Designing a minibinder against a Stappiaceae sulfotransferase

The target was a sulfotransferase family protein from Stappiaceae, possibly a single domain of it.

Target sequence: MYRIWDSLRDVDAFHEPKPKFHKVMRSAQTNPEWARDFLRWEKFPAMLRSRAKAYVETSHLFCKAFIEPALQFGLRPSFITLRRDPRAIATSHLMLRTIPGRTWGGLAYCLSPQDDVFLSAQDWEQLSDYQLCYWYALEIQKRQAAYEELLPQKGLKNFSIRTGELNDIDRVVEMIEELTEGAITPDTKRLSRAVGQLYNHRKGRGAQVPDVEFDREEAELEKRLTATEKAIAL

The starting design was a 77-residue minibinder: MKSVFEEAVRYFELKVRSSKLSEEEQDKLVDALLDAMESDDPEKELEKIIKKYNKATGKDFKPEDAGPVFFIFTISF

The two are predicted to dock like this:
Amino acid sequence: MYRIWDSLRDVDAFHEPKPKFHKVMRSAQTNPEWARDFLRWEKFPAMLRSRAKAYVETSHLFCKAFIEPALQFGLRPSFITLRRDPRAIATSHLMLRTIPGRTWGGLAYCLSPQDDVFLSAQDWEQLSDYQLCYWYALEIQKRQAAYEELLPQKGLKNFSIRTGELNDIDRVVEMIEELTEGAITPDTKRLSRAVGQLYNHRKGRGAQVPDVEFDREEAELEKRLTATEKAIAL
Amino acid sequence: MKSVFEEAVRYFELKVRSSKLSEEEQDKLVDALLDAMESDDPEKELEKIIKKYNKATGKDFKPEDAGPVFFIFTISF
């Protein structure tokens, strides 16, 4: 995703730039005013230094306490809902050791089962590392679905795309043109190179499989899940 | 296609909201921006509002300093 947008003229694209959301995300789960203060005093001033026509940030943290206060301040973003198979998401976090609620990286970058979440997990401290990662993948899917319903009601664009579609030039061009209202015209040759590099990098990463009984661990987790009364208020 | 003027208004609204001005002062400037959009000379009214902002904040913002029209974020994993 980042490399696609970084290939474009008149676009400033970033993956997790300074000031970084992960410095605040954990604290913002219990103190929502910290998300508001971070946006007002640190994040927005940094974003507003851009002179490009489009500012793009490919952080997965924005939906974890920052969308709501950002809209309240008057930011009117467009969104890319990036979808992936939940087993693949969970496997990636397991291999990176970003275990939700358990490791330092998991606490800094992921939601925890004890946060304000859509999916409650009974006795979550007893779950395996994989089961916590799979829970998080399901929680993100619930959150993506909730925003996909609510963002259009606020007049905000939300383009849904799968990780497997990022190698489809026509699909990528559709995304860019829709989200920029045709104001950004991709150079097809430069975009094809960025897509080709992304495809080769992803192909190499897909070769590792952890020693996990996926069907069993996923089924045992799903028995412990209960939908909460959480609602997103935009 | 959005006009250059509408782009500048959206950018400047966010600039006001992320400033050190009080919430009351921010609300007054944002209300003035909305009124400027409906005025007989919107560009002239925008210049007046920017001048007020610069005086109150000590900044030297100009309409040509307006940055992004599009802010794009992922909802990902």

The site centered on two target strands, A54 to T58 and S78 to R83. Binder residues 70 to 75 formed a strand that hydrogen-bonded to both backbones, while the binder's first helix lay against target W41, F44 and L48. All structures and binding effects here were computed, and none was measured.

Each variant was made from, and compared with, the current lead, initially the starting design. Mutated residues belong to the binder, and their contact partners to the target.

1. Here S18Y/V69E/I72W was examined. S18 had touched target F44, V69 had paired with the K53 backbone, and I72 had rested among W5, V56, I80 and L179. Predicted binding was greatly diminished, and no reliable complex emerged. Tryptophan may have been too bulky for the isoleucine's place, though the other mutations could have contributed.

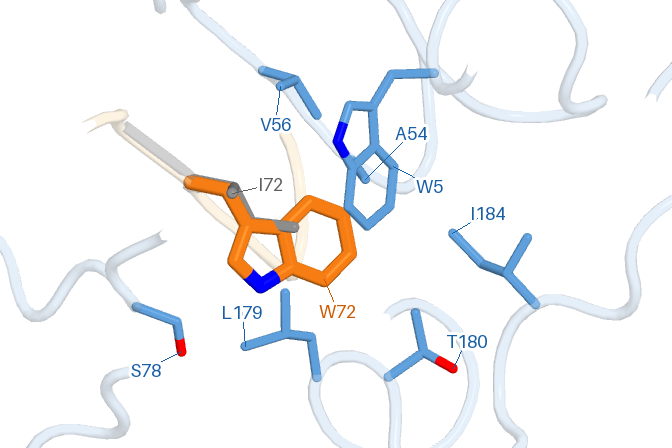
I72W near target W5, V56 and L179, with the old side chain gray, the new one orange and target residues blue. The close-ups each come from a single predicted structure, whose polar contacts are dashed; some don't hold up in repeat predictions, and the text doesn't count them.

2. In D65Q/S76E/F77P, D65 had hydrogen-bonded through its backbone to target R51, S76 had touched L82, and F77 had met L82, R84, I89 and T163. For predicted binding, the set was neutral. Q65 lay against R51, E76 added S59 and H60, and P77 met I89, Y136 and I140 and bonded to H60. The binder's tail apparently traded one set of contacts for another.

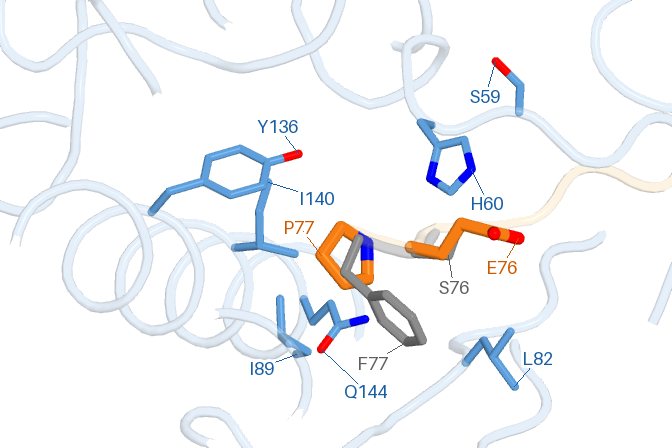
F77P and S76E with target S59, H60, L82 and I89.

3. L14F/D65Y/F70Y replaced L14, which touched target F44, L48 and L75; D65, bonded to R51; and F70, which lay against K53, A54, T180, E181 and A183. The predicted binding call was unchanged. Y70 added hydrogen bonds to E181 and the T180 backbone, and F14 reached target F73. However, position 65 lost its bond, as did binder Y11 with target L48, so gains and losses may have cancelled.

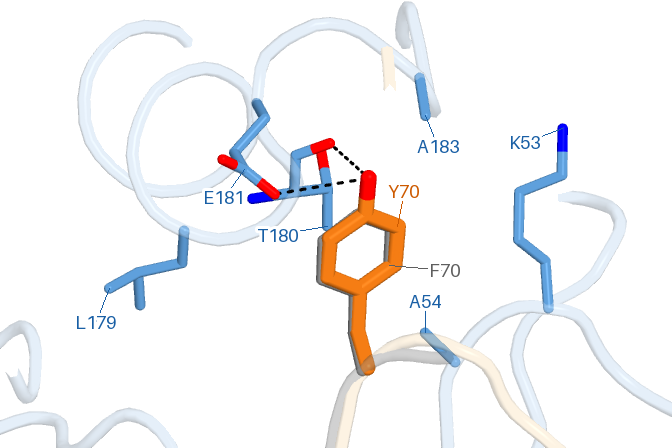
F70Y with target K53, A54, T180 and E181.

4. D65S/G67P/I75L changed D65, bonded to target R51; G67, which grazed S50 to A52; and I75, nestled among C63, I67, F79, Q144 and Y147. The computed verdict was neutral. S65 kept the bond and P67 remained peripheral. L75 touched fewer residues but held F79, Y147 and its backbone bonds, suggesting that another aliphatic side chain could serve here.

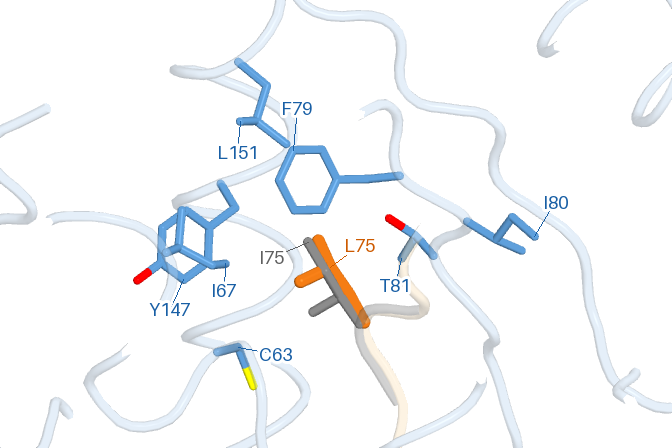
I75L with target C63, I67, F79 and Y147.

5. In E13F/F70Y/S76L, E13 had lacked a steady partner, F70 had lain beside target T180 and E181, and S76 had touched only L82. The predicted result was a large improvement, and this became the current lead. The pose shifted: F13 met target R51, L76 spanned S59, H60 and L82, and binder F5 reached target F44 and L75. Y70 made the same hydrogen bonds as in the neutral variant 3, so the added hydrophobic surface at 13 and 76 may have mattered, though no mutation was isolated.

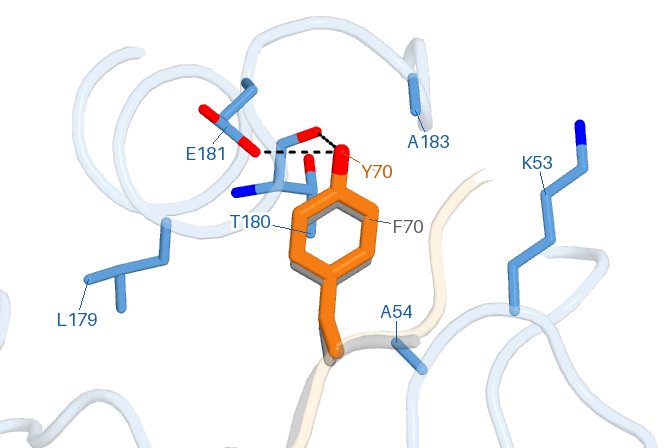
F70Y beside target A54, T180, E181 and A183.

6. Next, M1S/L76S/F77Y was examined. M1 had touched target R76, L76 had covered S59, H60 and L82, and F77 had met L82, R84, I89 and T163. Predicted binding was diminished. S1 lost contact and S76 kept only L82, while Y77 gained a hydrogen bond to T163 but lost the backbone bond to H60. The two small serines plausibly covered too little surface.

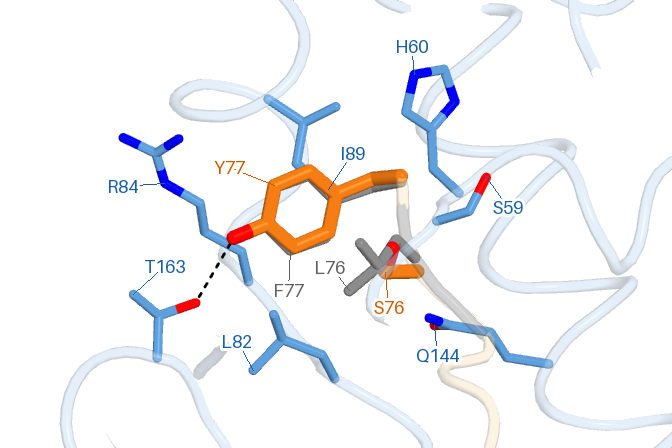
F77Y and L76S with target H60, L82, I89 and T163.

7. In V30E/F71L/F77W, V30 had touched target P45 and L48, F71 had sat among M47, Y55, L75 and P77, and F77 had lain by L82 and I89. For predicted binding, the set was strongly detrimental. Yet E30 formed a salt bridge with R49, L71 kept the same partners, and W77 reached more residues. The contacts explained little, although both V30 and binder V9 gave up hydrophobic contact with target L48.

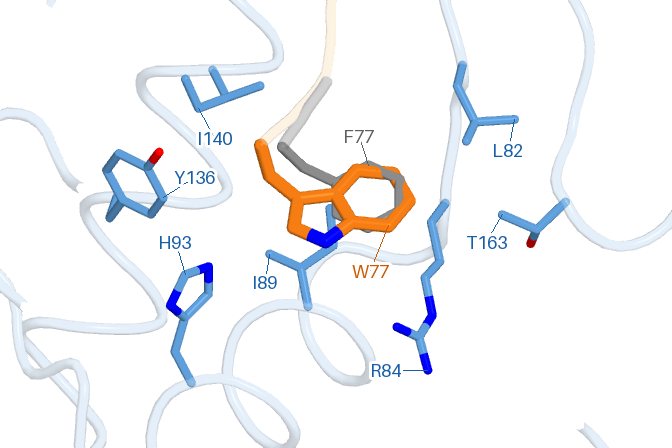
F77W with target L82, R84, I89 and I140.

8. E6Q/F13E/D31E altered E6, which grazed target R76; F13, which leaned on R51; and D31, salt-bridged to R40. The binding call was a large predicted weakening. None of the new residues held a steady contact, and the pose shifted, regaining starting contacts with L48 and losing those acquired in variant 5. This suggested that F13 helped position the helix, though the lost salt bridge may also have counted.

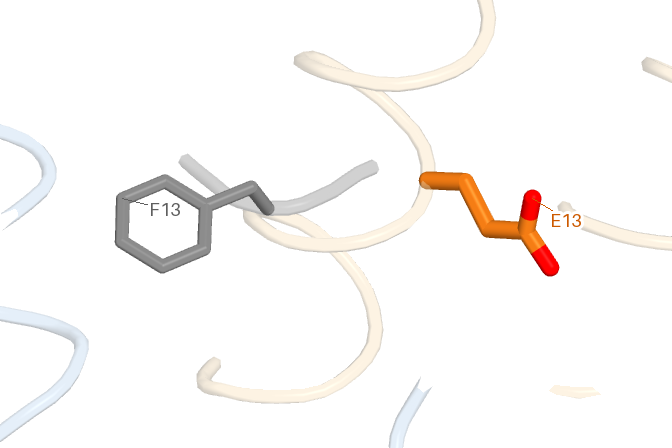
F13E, with the old binder laid onto the new pose and no target residue near enough to draw.

9. In D31W/F73V/I75S, D31 had paired with target R40, binder F73 had sat among M47, E57, F62, P77 and F79, and I75 among C63, I67, F79 and Y147. The computed verdict was a heavy loss. W31 found W41 and P45, but V73 kept only F62 as a side-chain partner and S75 kept none. Some backbone pairing survived, which suggested that it could not compensate for underfilled hydrophobic pockets.

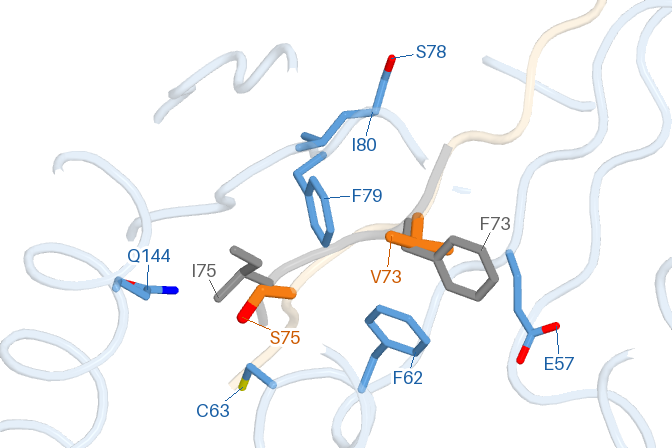
F73V and I75S with target F62, C63, F79 and I80.

10. E6Q/L34F/F77Y changed E6, at the edge of target R76; L34, against R40, F44, P45, L48 and F73; and F77, by L82, R84, I89 and T163. The prediction was an improvement, making this the current lead. Q6 hydrogen-bonded to the R76 backbone, F34 added a backbone bond to R40, and Y77 reached I140. Binder R10 also engaged target L48, S50 and A52. E6Q and F77Y had each appeared in losing variants, so the gain probably depended on L34F or on the combination.

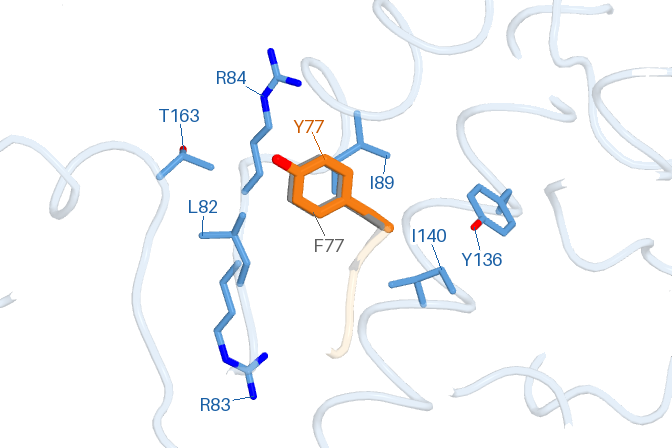
F77Y with target L82, I89, I140 and T163.

11. Here K2E/F71I/L76F was examined. K2 had sat near the like charge of target R76, F71 among M47, Y55, L75 and P77, and L76 against H60 and L82. Predicted binding was greatly diminished. E2 only brushed R76 and F76 added S59, but I71 lost Y55, and binder Y70 lost its bond to target T180. Together with variant 7, this hinted that position 71 needed an aromatic ring.

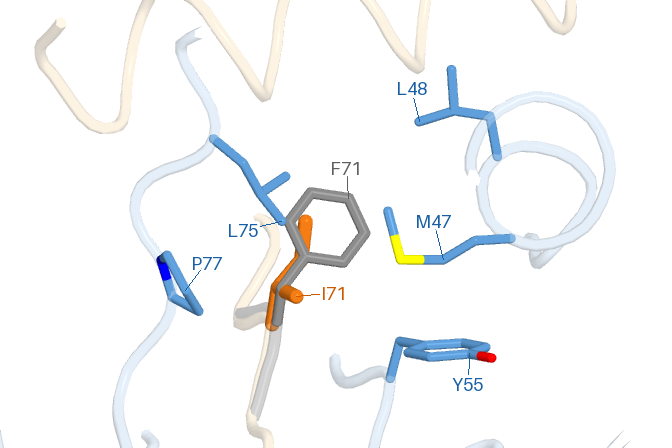
F71I with target M47, Y55, L75 and P77.

12. In I72L/F73Y/Y77F, I72 had touched target W5, V56, I80 and L179, binder F73 had occupied the pocket by M47, F62 and F79, and Y77 had reached I140. For predicted binding, the set was neutral. L72 lost I80, Y73 lost Y55 and P77 but gained F21, and F77 lost I140. Backbone pairing held, probably because each side chain kept roughly its size and character.

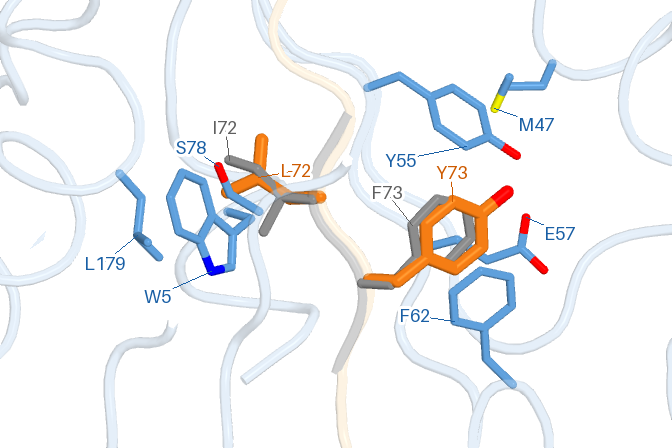
F73Y and I72L with target W5, M47, F62 and L179.

13. I72W/F73L/Y77N replaced I72, facing target W5 and V56; F73, facing M47 and F62; and Y77, by L82 and I89. The predicted binding call was much weaker. The strand slipped by one residue: W72 took the place of F71, L73 took that of I72, and N77 touched only H60. Neighboring side chains point to opposite faces of a strand, so exchanging aromatic and aliphatic residues probably encouraged the new register.

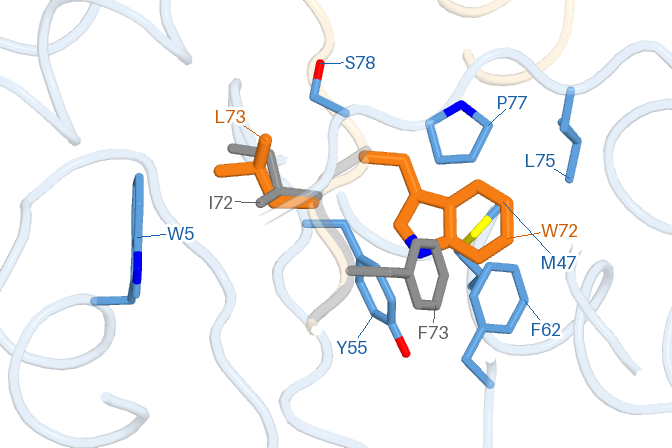
F73L and I72W with target W5, M47, Y55 and L75.

14. In F73L/I75F/L76Y, binder F73 had lain by target M47 and F62, I75 by C63, I67 and F79, and L76 by H60 and L82. The computed verdict was a heavy loss, and the complex could not be modelled reliably. Leucine may have underfilled one pocket while phenylalanine crowded the next.

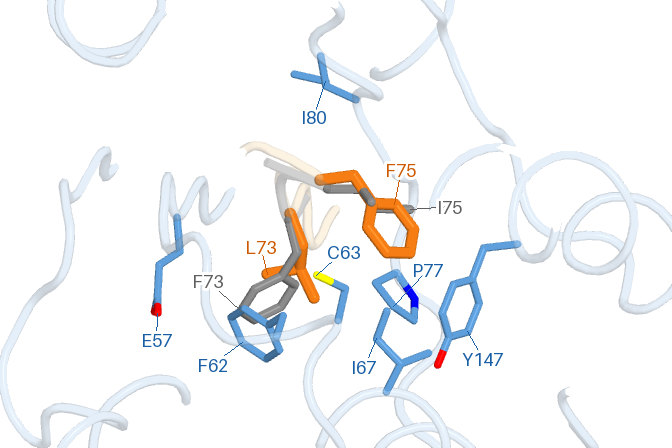
I75F and F73L with target F62, C63, I67 and Y147.

15. R10T/E38Y/L76Y changed R10, which touched target L48 and bonded to the S50 and A52 backbones; E38, salt-bridged to R36 and R40; and L76, against H60 and L82. The predicted result was a large setback. T10 lost contact, Y38 touched R36 and target F73 without salt bridges, and Y76 added S59. Losing polar anchors on both helices was a likely cause, though every variant with a ring at 76 also fared badly.

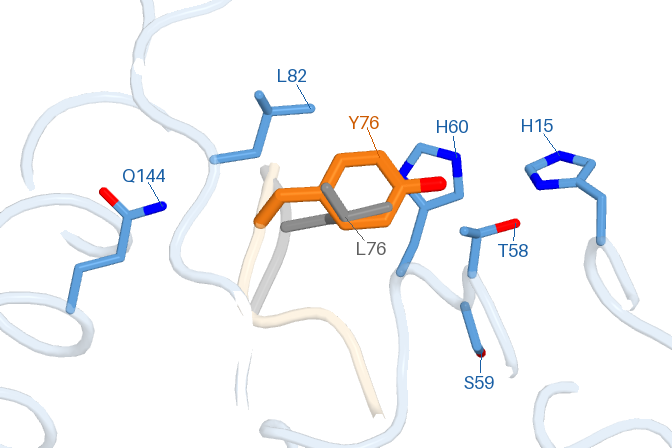
L76Y with target S59, H60 and L82.

16. Next, F5A/Q6A/E38L was examined. F5 had touched target G74, Q6 had bonded to R76, and E38 had paired with R36 and R40. Predicted binding was diminished. Neither alanine held a contact, and L38 kept only target F73. As in variant 15, an uncharged side chain probably suited these arginines less well than a carboxylate.

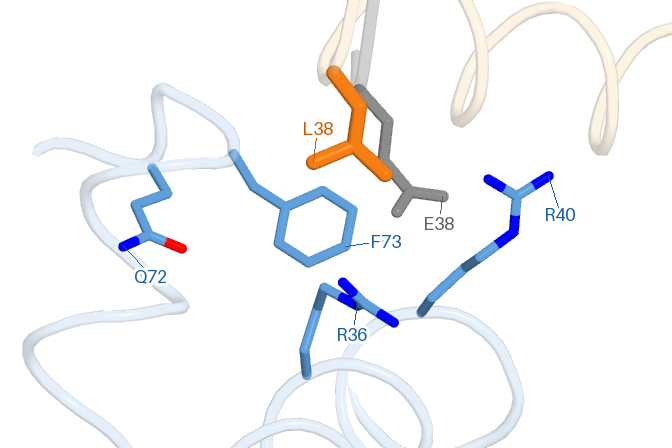
E38L with target R36, R40 and F73.

17. In L14R/E38F/Y70W, L14 had lain along target R49 and R51, E38 had bridged R36 and R40, and Y70 had bonded to T180 and E181. For predicted binding, the set was strongly detrimental. R14 brought positive charge next to R51, F38 formed no salt bridges, and W70 lost the T180 bond. A poorer charge match to this arginine-rich surface was a plausible reason.

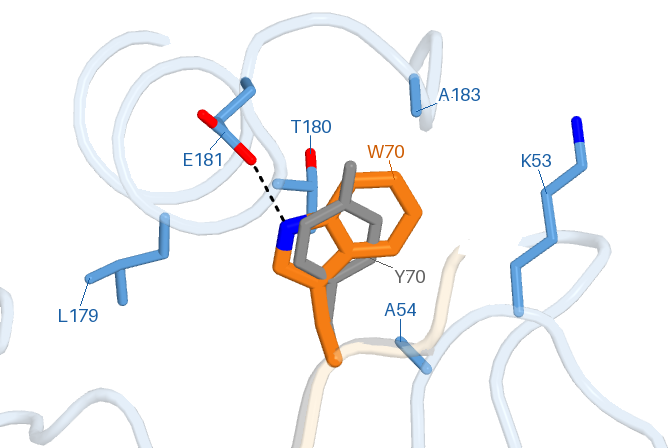
Y70W with target K53, A54, T180 and E181.

18. L14I/F71A/F73M replaced L14, beside target R49 and R51, and both F71 and F73, whose rings shared target M47, Y55 and P77. The binding call was a large predicted weakening, with no dependable placement of the binder. Removing both rings probably stripped the strand of much of its hydrophobic anchoring.

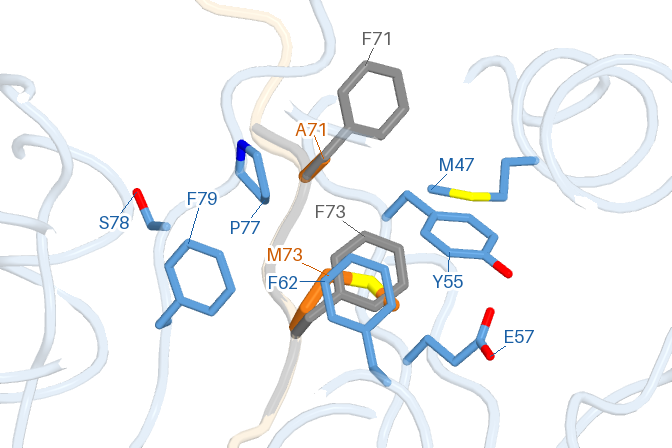
F73M and F71A with target M47, Y55, F62 and P77.

The best design overall was variant 10, carrying E13F/F70Y/S76L and E6Q/L34F/F77Y. It was predicted to bind far better than the start, with a confidently modelled interface.

Final sequence: MKSVFQEAVRYFFLKVRSSKLSEEEQDKLVDALFDAMESDDPEKELEKIIKKYNKATGKDFKPEDAGPVYFIFTILY

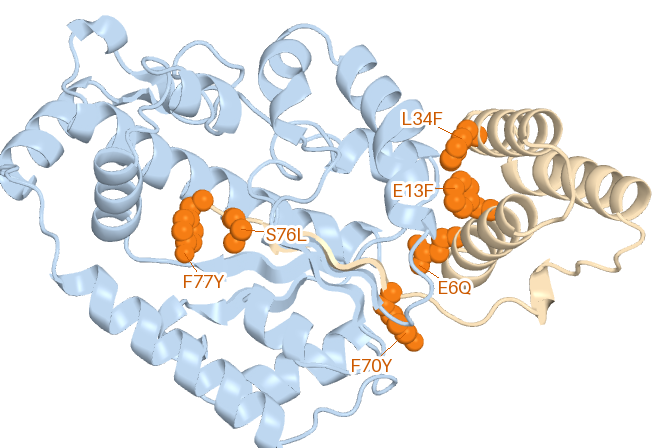
The whole final complex, with the target pale blue, the binder pale orange and side chains that differ from the start as orange spheres.

Because mutations came in groups, the preferences at single positions remained inferences. The predictions favored a binder strand paired with both target strands. It carried phenylalanine at 71 and phenylalanine or tyrosine at 73, against target M47, Y55 and F62. Isoleucine or leucine suited 72, by target W5 and V56, and 75, by target F79 and Y147. At the strand's ends, the best design placed Y70 by target T180 and E181, L76 by H60 and L82, and Y77 by I89, although position 77 tolerated some variety.

On the helices, the predictions favored hydrophobic F13 and F34 over target P45 and L48, Q6 and R10 bonding to the target backbone, and acidic D35 and E38 facing target R40, with E38 also reaching R36. They argued against losing the rings at 71 and 73, bulky rings at 72, 75 or 76, serine at 75, an uncharged residue at 38, and added positive charge beside target R51.